# Reshaping a nanobody against a PTS EIIA domain

The target is the PTS EIIA type-2 domain-containing protein of Clostridium innocuum: MSMEDVIVKQCILLKKDVQSKEDALHMLADCLNEEAYITDPSAFLKDIHKREEEFCTYVGHETAIPHAISNCVSKAGIAFLRSDKAFQYGSSDETVKLLFMLAIPKDSNEQHLRMLSSLATKLMHKEFREQLLNAKSISDVYEILMLH

The starting binder is a 125-residue nanobody: EVQLVESGGGLVEAGGSLRLSCVASGLTSGYITLAWFRQVPGQEREFVSHITLSDGSTYYADSVKGRFTISRDNAKNAMYLQMNELKPDDTAVYYCAALQVYRSPSGGPEVRIFWGQGTQVTVSS

The predicted pose of the binder on its target:
């Protein structure tokens, strides 16, 4: 399983502004539902919130990776949102411009953990984050995500 | 739980070398990436280098590539950063970090990052 297998191109959202963390999560979950990666966006978001309560998925540098294993997931998928204006995400002073939502099926395997590890490691790289922030189109974002 | 202890910082002349060490304890099973970051007061932490424990692969920020080498010693549970051809711009507090991705008791994957206390590196001209 590679990033190519899980990146949902139709769920790459480039926004100038986002109303709130909850609105951003709803937009991504709704898109994953429209693309048939999840069967119930409301139930999936409950699972996302449960996971967030265990440990916030803010990974620094205005980036977060909300993820959950859920019975609602038909196939593993990653949706992405960029906001030109940072929005409040976690505890105080944690704002986000780059948001990755990972839908993971209940029977997840070692490849799903490896994929999450690879993504989280790559997000340490300023160059990778800046490529995503400066990308001009959805196709450019998709190509950046496909390169490792 | 997870503890990261850095050592090896100090004062060195430009062009010189230093070797930083990070001893890690309490790491869980799963996917682990060990990393070095650095921070100048008033700025965000800047990524320097990492090593992925599963396959030993390494990665370097462009500003240090060719001058710095990250390595590990599994027997000692230690990570090292060999810093050569040091420049005044390398002056910073260097932090060891551990990124862990594992399956939590509640059943879902978890991503956590842990930080050491930092060690000062000062490069004089």
């Amino acid at each position: 399983m590679s990033m190519e297998d899980v990146i949902v191109k139709q769920c790459i959202l480039l926004k100038k502004d986002v109303q709130s963390k909850e609105d951003a999560l709803h937009m991504l979950a709704d898109c994953l539902n429209e693309e048939a990666y999840i069967t119930d966006p409301s139930a999936f978001l409950k699972d996302i919130h449960k996971r967030e309560e265990e440990f916030c998925t803010y990974v620094g540098h205005e980036t977060a990776i909300p993820h959950a294993i859920s019975n609602c997931v038909s196939k593993a998928g990653i949706a992405f949102l960029r906001s030109d204006k940072a929005f409040q995400y976690g505890s105080s002073d944690e704002t986000v411009k780059l948001l990755f939502m990972l839908a993971i099926p209940k029977d997840s395997n070692e490849q799903h953990l490896r994929m999450l590890s690879s993504l989280a490691t790559k997000l340490m790289h300023k160059e990778f984050r800046e490529q995503l922030l400066n990308a001009k189109s959805i196709s450019d974002v998709y190509e950046i995500l496909m390169l490792h | 739980e997870v503890q990261l202890v850095e050592s090896g910082g100090g004062l060195v002349e430009a062009g010189g070398s230093l070797r930083l060490s990070c001893v890690a304890s309490g790491l869980t099973s799963g996917y682990i990436t060990l990393a070095w970051f650095r921070q100048v007061p008033g700025q965000e932490r800047e990524f320097v280098s990492h090593i992925t424990l599963s396959d030993g692969s390494t990665y370097y920020a462009d500003s240090v590539k060719g001058r710095f080498t990250i390595s590990r010693d599994n027997a000692k549970n230690a990570m090292y950063l060999q810093m050569n051809e040091l420049k005044p711009d390398d002056t910073a507090v260097y932090y060891c970090a551990a990124l862990q991705v594992y399956r939590s008791p509640s059943g879902g994957p978890e991503v956590r990052i842990f930080w050491g206390q930092g060690t000062q590196v000062t490069v004089s001209s």

The site is largely helical. The binder's CDR1 lies against the target's Leu113 to Met124, its CDR2 meets the target's His125, and its CDR3 reaches across to the target's Arg51, Glu54 and Phe55. Numbering is sequential along each chain, without an antibody scheme. All structures and outcomes here are model predictions, untested by experiment.

## CDR1 and the target helix

Trial 1 changes binder Tyr31 to Arg. The tyrosine hydrogen-bonds to the target's Glu110 and rests against its Leu113, Arg114 and Ser117. Is binding diminished?

Result: Yes, predicted binding is diminished. Arginine forms a salt bridge with the target's Glu110, but sits near the target's Arg114, where repulsion may outweigh the gain.

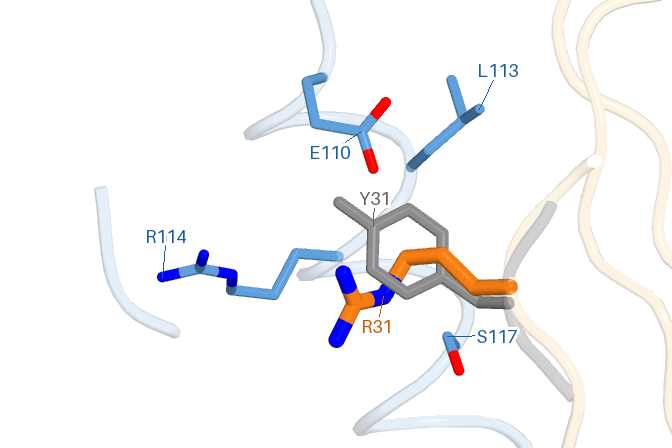
Binder Tyr31 to Arg beside target Glu110, Leu113, Arg114 and Ser117, with the old side chain gray, the new one orange and target residues blue. In every panel, a dashed line is a polar contact in that particular model; some don't hold up in repeat predictions, and the text doesn't count them.

Trial 2 changes binder Ala35, which touches the target's Met124, to Leu. Does this reduce affinity?

Result: No, predicted affinity seems steady. Leucine touches the same methionine while binder Leu99 loses it, perhaps trading one contact for another. The starting design remains the current lead.

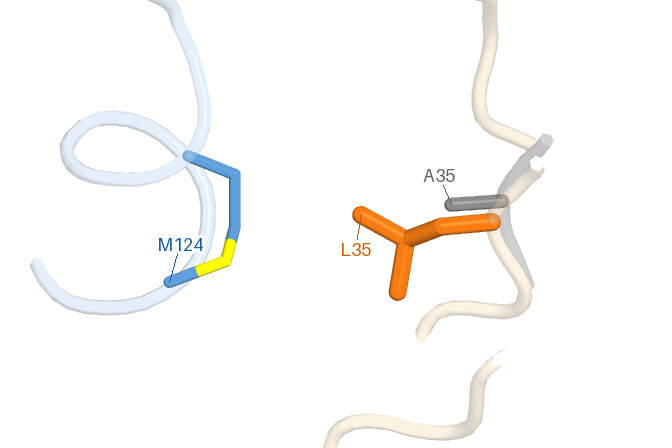
Binder Ala35 to Leu beside target Met124.

## CDR3 beside Glu54

Trial 3 changes binder Glu110 to Ile. The glutamate lies against the target's Arg51, close to its Glu54. Judge this variant: does binding drop?

Result: No, modelled binding climbs. Isoleucine nestles against the target's Arg51, Glu54 and Phe55, probably helping both by removing repulsion between two acids and by adding nonpolar contact. This variant becomes the current lead.

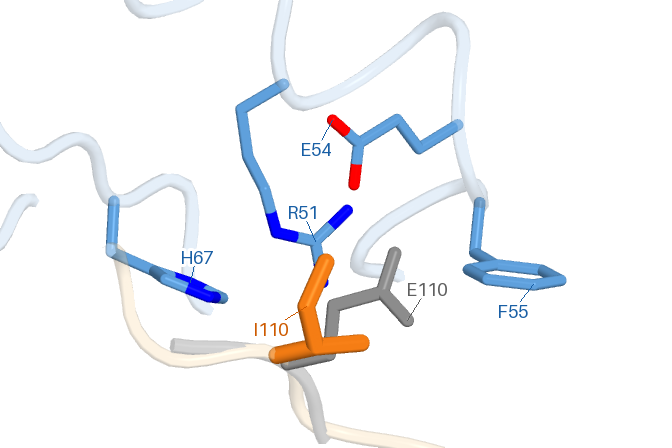
Binder Glu110 to Ile among target Arg51, Glu54, Phe55 and His67.

## CDR2 and His125

Trial 4 changes binder Tyr59, which leans on the target's His125, to Glu. Does that favour binding or disfavour it?

Result: It strongly disfavours predicted binding. Glutamate keeps the contact and adds a hydrogen bond to the histidine, apparently a poor exchange for a broad aromatic ring.

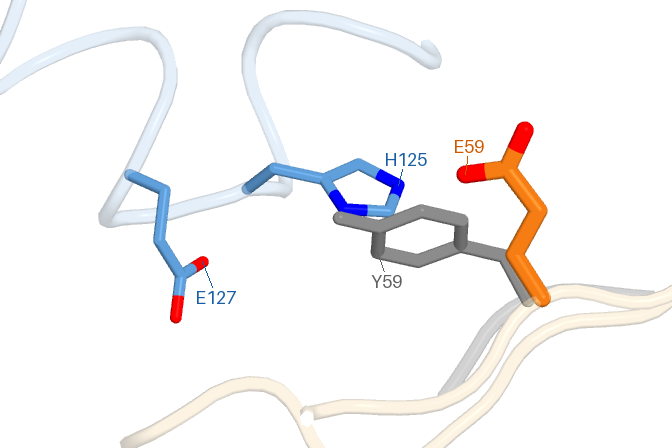
Binder Tyr59 to Glu near target His125 and Glu127.

Trial 5 changes the same binder Tyr59 to Thr. Is binding diminished with a small, neutral residue facing the target's His125?

Result: Yes, the model finds it diminished, though less severely. Threonine still touches the histidine, so charge alone cannot explain both losses. The missing ring is the likely common cause.

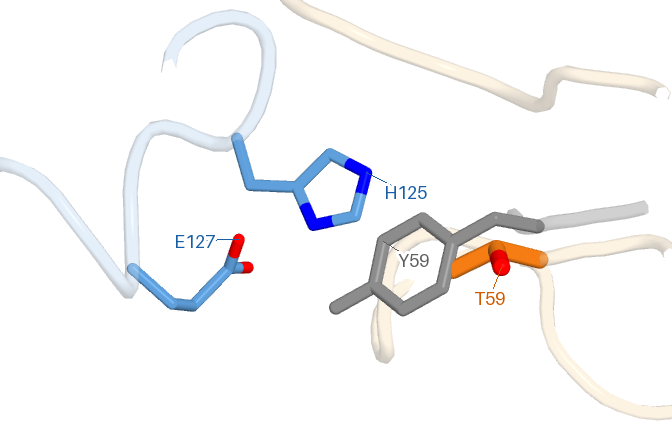
Binder Tyr59 to Thr near target His125 and Glu127.

## CDR1 together with CDR3

Trial 6 changes binder Tyr31 to Val and Pro109 to Gln. The tyrosine covers the target helix, while the proline touches the target's Ile104, Leu113 and Leu116 and makes a backbone hydrogen bond to its His67. Does the pair reduce affinity?

Result: Yes, computed affinity falls sharply. Valine finds no lasting contact, and glutamine, though well engaged, brings a polar group into a largely nonpolar pocket. Either could be responsible.

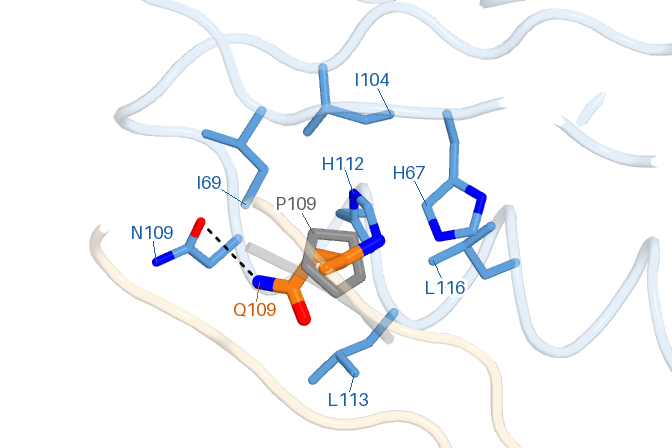
Binder Pro109 to Gln among target His67, Ile69, Ile104, Asn109, His112, Leu113 and Leu116.

Trial 7 changes binder Tyr31, on that same helix, to Ser, and Val111 to Arg. The valine sits against the target's Ile65, His67 and Leu116. Does binding drop?

Result: Yes, modelled binding drops steeply. Serine only grazes the helix. Arginine reaches the target's Val59, Ile65 and Ala120 and hydrogen-bonds to the backbone of its Tyr58, but binder Ala35 and Leu99 both lose the target's Met124. Lost nonpolar packing may be the cost.

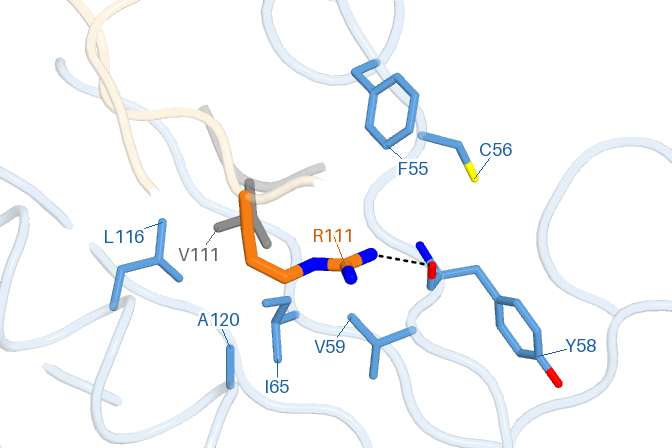
Binder Val111 to Arg among target Phe55, Cys56, Tyr58, Val59, Ile65, Leu116 and Ala120.

Trial 8 changes binder Tyr31 to Val and Leu99 to Phe. Further along the helix from the tyrosine, the leucine spans the target's Ala120, Thr121 and Met124. Is binding favoured or disfavoured?

Result: It is heavily disfavoured in the prediction. Valine reaches only the target's Ser117, phenylalanine only its Met124, and binder Thr33 loses its hydrogen bond to the target's Thr121. All three pairs shrink Tyr31, suggesting that its size matters, though none isolates the effect.

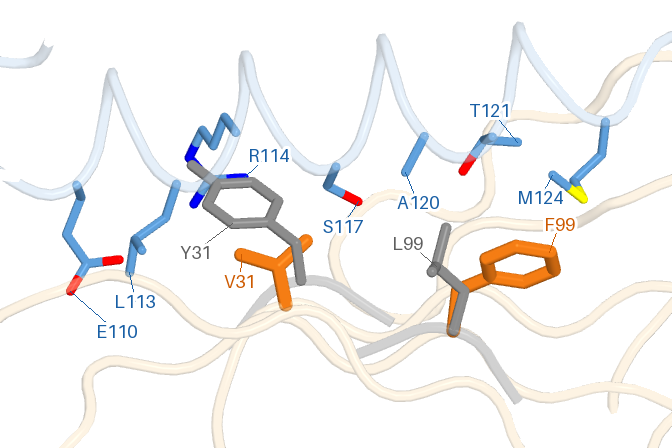
Binder Tyr31 to Val and Leu99 to Phe along target Glu110, Leu113, Arg114, Ser117, Ala120, Thr121 and Met124.

## CDR3 around Arg51

Trial 9 changes binder Val111 to Asp and Ile113 to Met. The valine touches the target's Ile65, His67 and Leu116, while the isoleucine hardly reaches its Met124. Is binding diminished?

Result: No, predicted binding is enhanced. Aspartate gives up the valine's packing for a salt bridge with the target's Arg51, and the longer methionine settles against the target's Met124. Either may supply the gain, and both join the current lead.

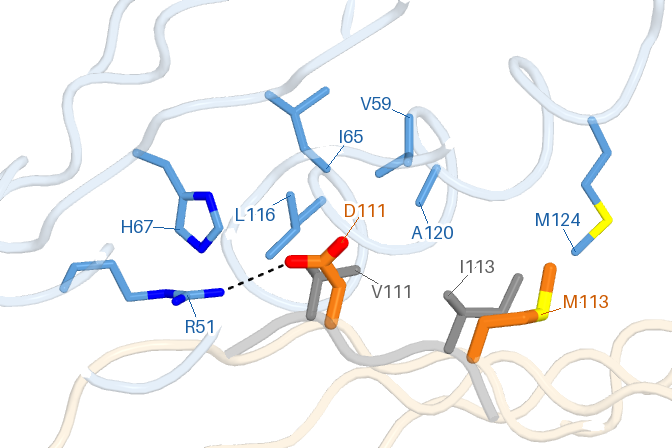
Binder Val111 to Asp and Ile113 to Met with target Arg51, Val59, Ile65, His67, Leu116, Ala120 and Met124.

Trial 10 changes binder Gly108 to Asn and Pro109 to Ile. The glycine just brushes the target's Ile69, while the proline occupies the pocket formed by its Ile69, Ile104, Leu113 and Leu116. Does this reduce affinity?

Result: No, computed affinity seems to increase. Asparagine lies along the target's Arg51 and hydrogen-bonds to its Glu54. Isoleucine keeps the pocket contacts and the backbone hydrogen bonds to the target's Arg51 and His67. Adding a polar contact while keeping the pocket filled plausibly explains the gain, and both substitutions are carried forward.

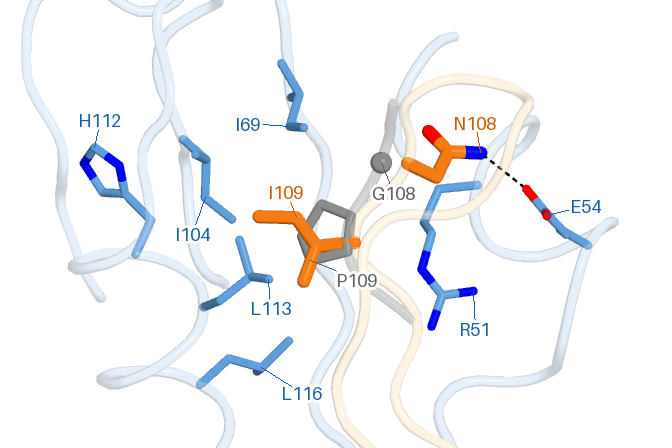
Binder Pro109 to Ile and Gly108 to Asn among target Arg51, Glu54, Ile69, Ile104, His112, Leu113 and Leu116.

## The polar edges of the site

Trial 11 changes binder Tyr59 to Leu and Asn108 to Val. In the current lead, the tyrosine touches the target's His125 and hydrogen-bonds to its Glu127, while the asparagine bonds to its Glu54. Does binding drop?

Result: Yes, predicted binding drops a long way. Both new side chains still touch the target, but neither can hydrogen-bond, and binder His50 also loses its bond to the target's His125. These losses probably add up.

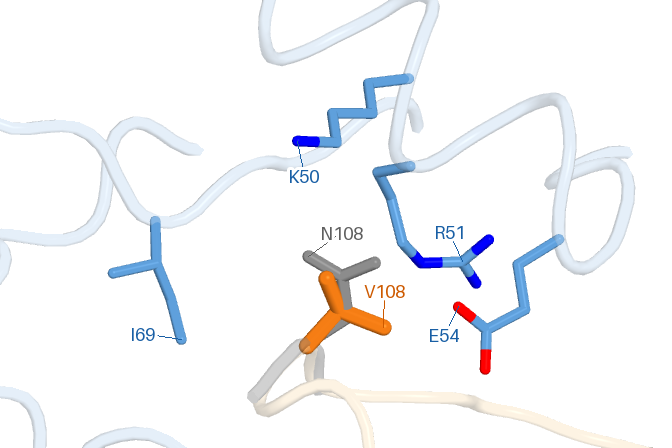
Binder Asn108 to Val near target Lys50, Arg51, Glu54 and Ile69.

Trial 12 changes binder Asn108 to Leu and Ile110 to Thr. Both old residues meet the target's Arg51 and Glu54, and the isoleucine also touches its Phe55. Does the exchange favour binding or disfavour it?

Result: It disfavours modelled binding. Leucine lies against the target's Arg51 and Glu54, and threonine takes over the hydrogen bond to Glu54 but loses the isoleucine's packing. It seems to matter which position is polar and which nonpolar.

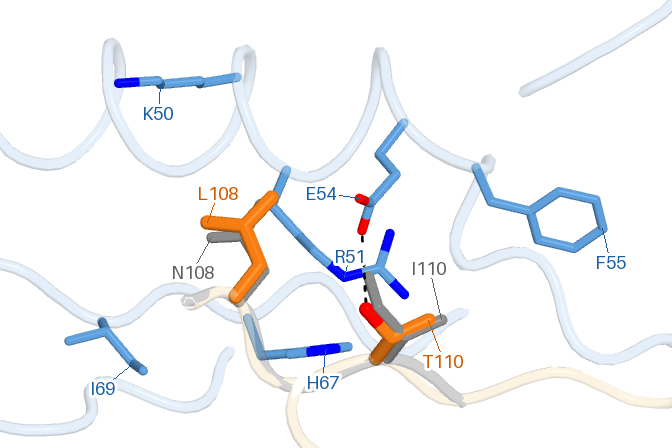
Binder Asn108 to Leu and Ile110 to Thr near target Lys50, Arg51, Glu54, Phe55, His67 and Ile69.

Trial 13 changes binder His50 and Asn108 both to Asp. The histidine touches the target's Thr121 and hydrogen-bonds to its His125, while the asparagine bonds to its Glu54. Is binding diminished?

Result: No, predicted binding is essentially undiminished. Binder Asp50 keeps the bond to the target's His125 and touches its Met124, while binder Asp108 sits near the like-charged target Glu54. Gains and losses may cancel, though the contacts do not settle this. Neither substitution is kept.

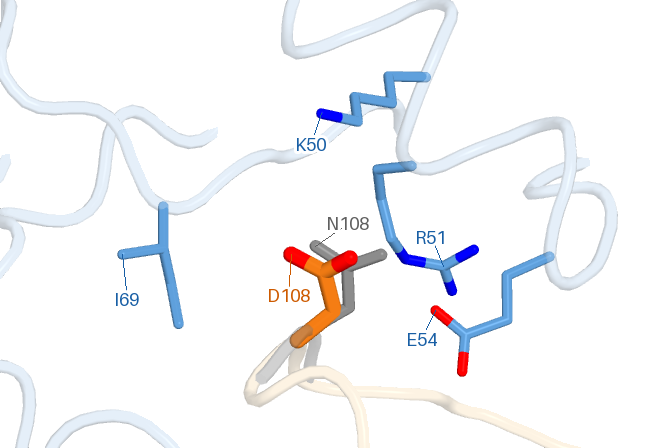
Binder Asn108 to Asp near target Lys50, Arg51, Glu54 and Ile69.

Trial 14 changes binder Tyr59, the partner of the target's His125 and Glu127, to Pro. Does this reduce affinity?

Result: Yes, computed affinity seems to decrease. Proline touches the histidine but cannot bond to the glutamate. Like every replacement tried here, it lacks the aromatic ring and reach that tyrosine appears to exploit.

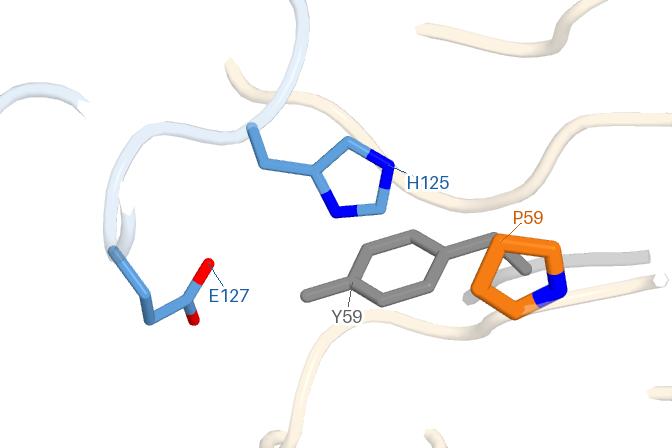
Binder Tyr59 to Pro near target His125 and Glu127.

## CDR3 along the helix

Trial 15 changes binder Leu99 to His and Arg103 to Asn. The leucine spans the target's Ala120, Thr121 and Met124, and the arginine hydrogen-bonds to the side chain and backbone of its Ser108. Does binding drop?

Result: Yes, modelled binding drops. Histidine retains only the target's Ala120, and asparagine touches its Leu113 but loses both bonds to Ser108. Poorer fit and shorter reach may each contribute.

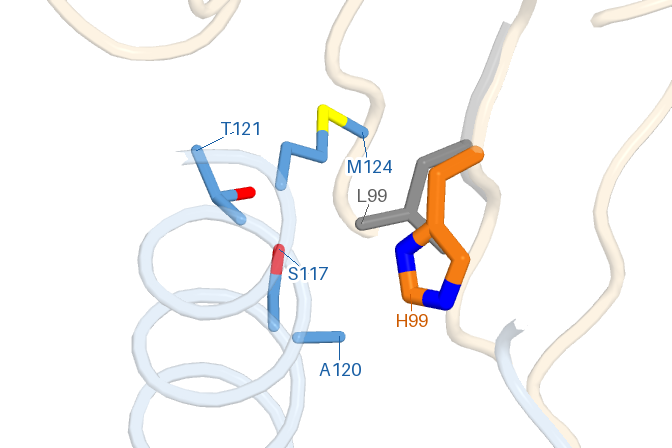
Binder Leu99 to His near target Ser117, Ala120, Thr121 and Met124.

## What this target wants

The best design is that of trial 10, predicted to bind far better than the start, with a confidently modelled interface. Its substitutions all lie in CDR3: Gly108 to Asn, Pro109 to Ile, Glu110 to Ile, Val111 to Asp and Ile113 to Met.

Its sequence is: EVQLVESGGGLVEAGGSLRLSCVASGLTSGYITLAWFRQVPGQEREFVSHITLSDGSTYYADSVKGRFTISRDNAKNAMYLQMNELKPDDTAVYYCAALQVYRSPSGNIIDRMFWGQGTQVTVSS

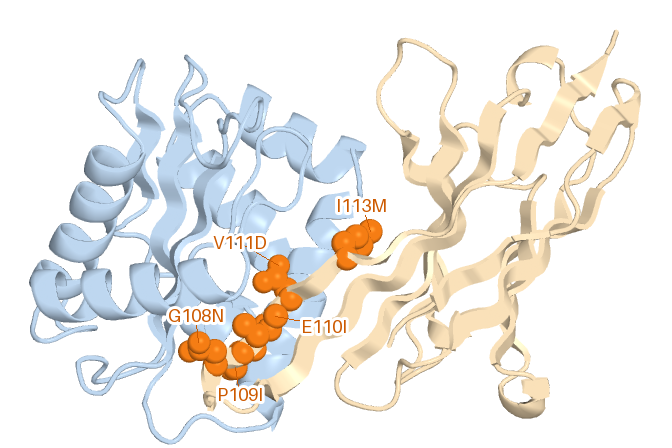
The final complex, with the target pale blue, the binder pale orange and the side chains that differ from the start as orange spheres.

The predictions favour tyrosines at binder positions 31 and 59, one covering the target's Leu113, Arg114 and Ser117, the other meeting its His125 and Glu127. They also favour a nonpolar residue at binder 110, against the target's Phe55.

Paired substitutions give less certain support to a small polar residue at binder 108, a nonpolar one filling the pocket at 109, and an acid at 111 facing the target's Arg51. They likewise suggest binder Leu99 and Met113 against the target's Met124, and binder Arg103 reaching its Ser108.

The predictions argue against an acid at binder 110, arginine or small residues at 31, and giving up the ring at 59. On this surface, a new hydrogen bond or salt bridge may not repay the loss of a well-placed tyrosine.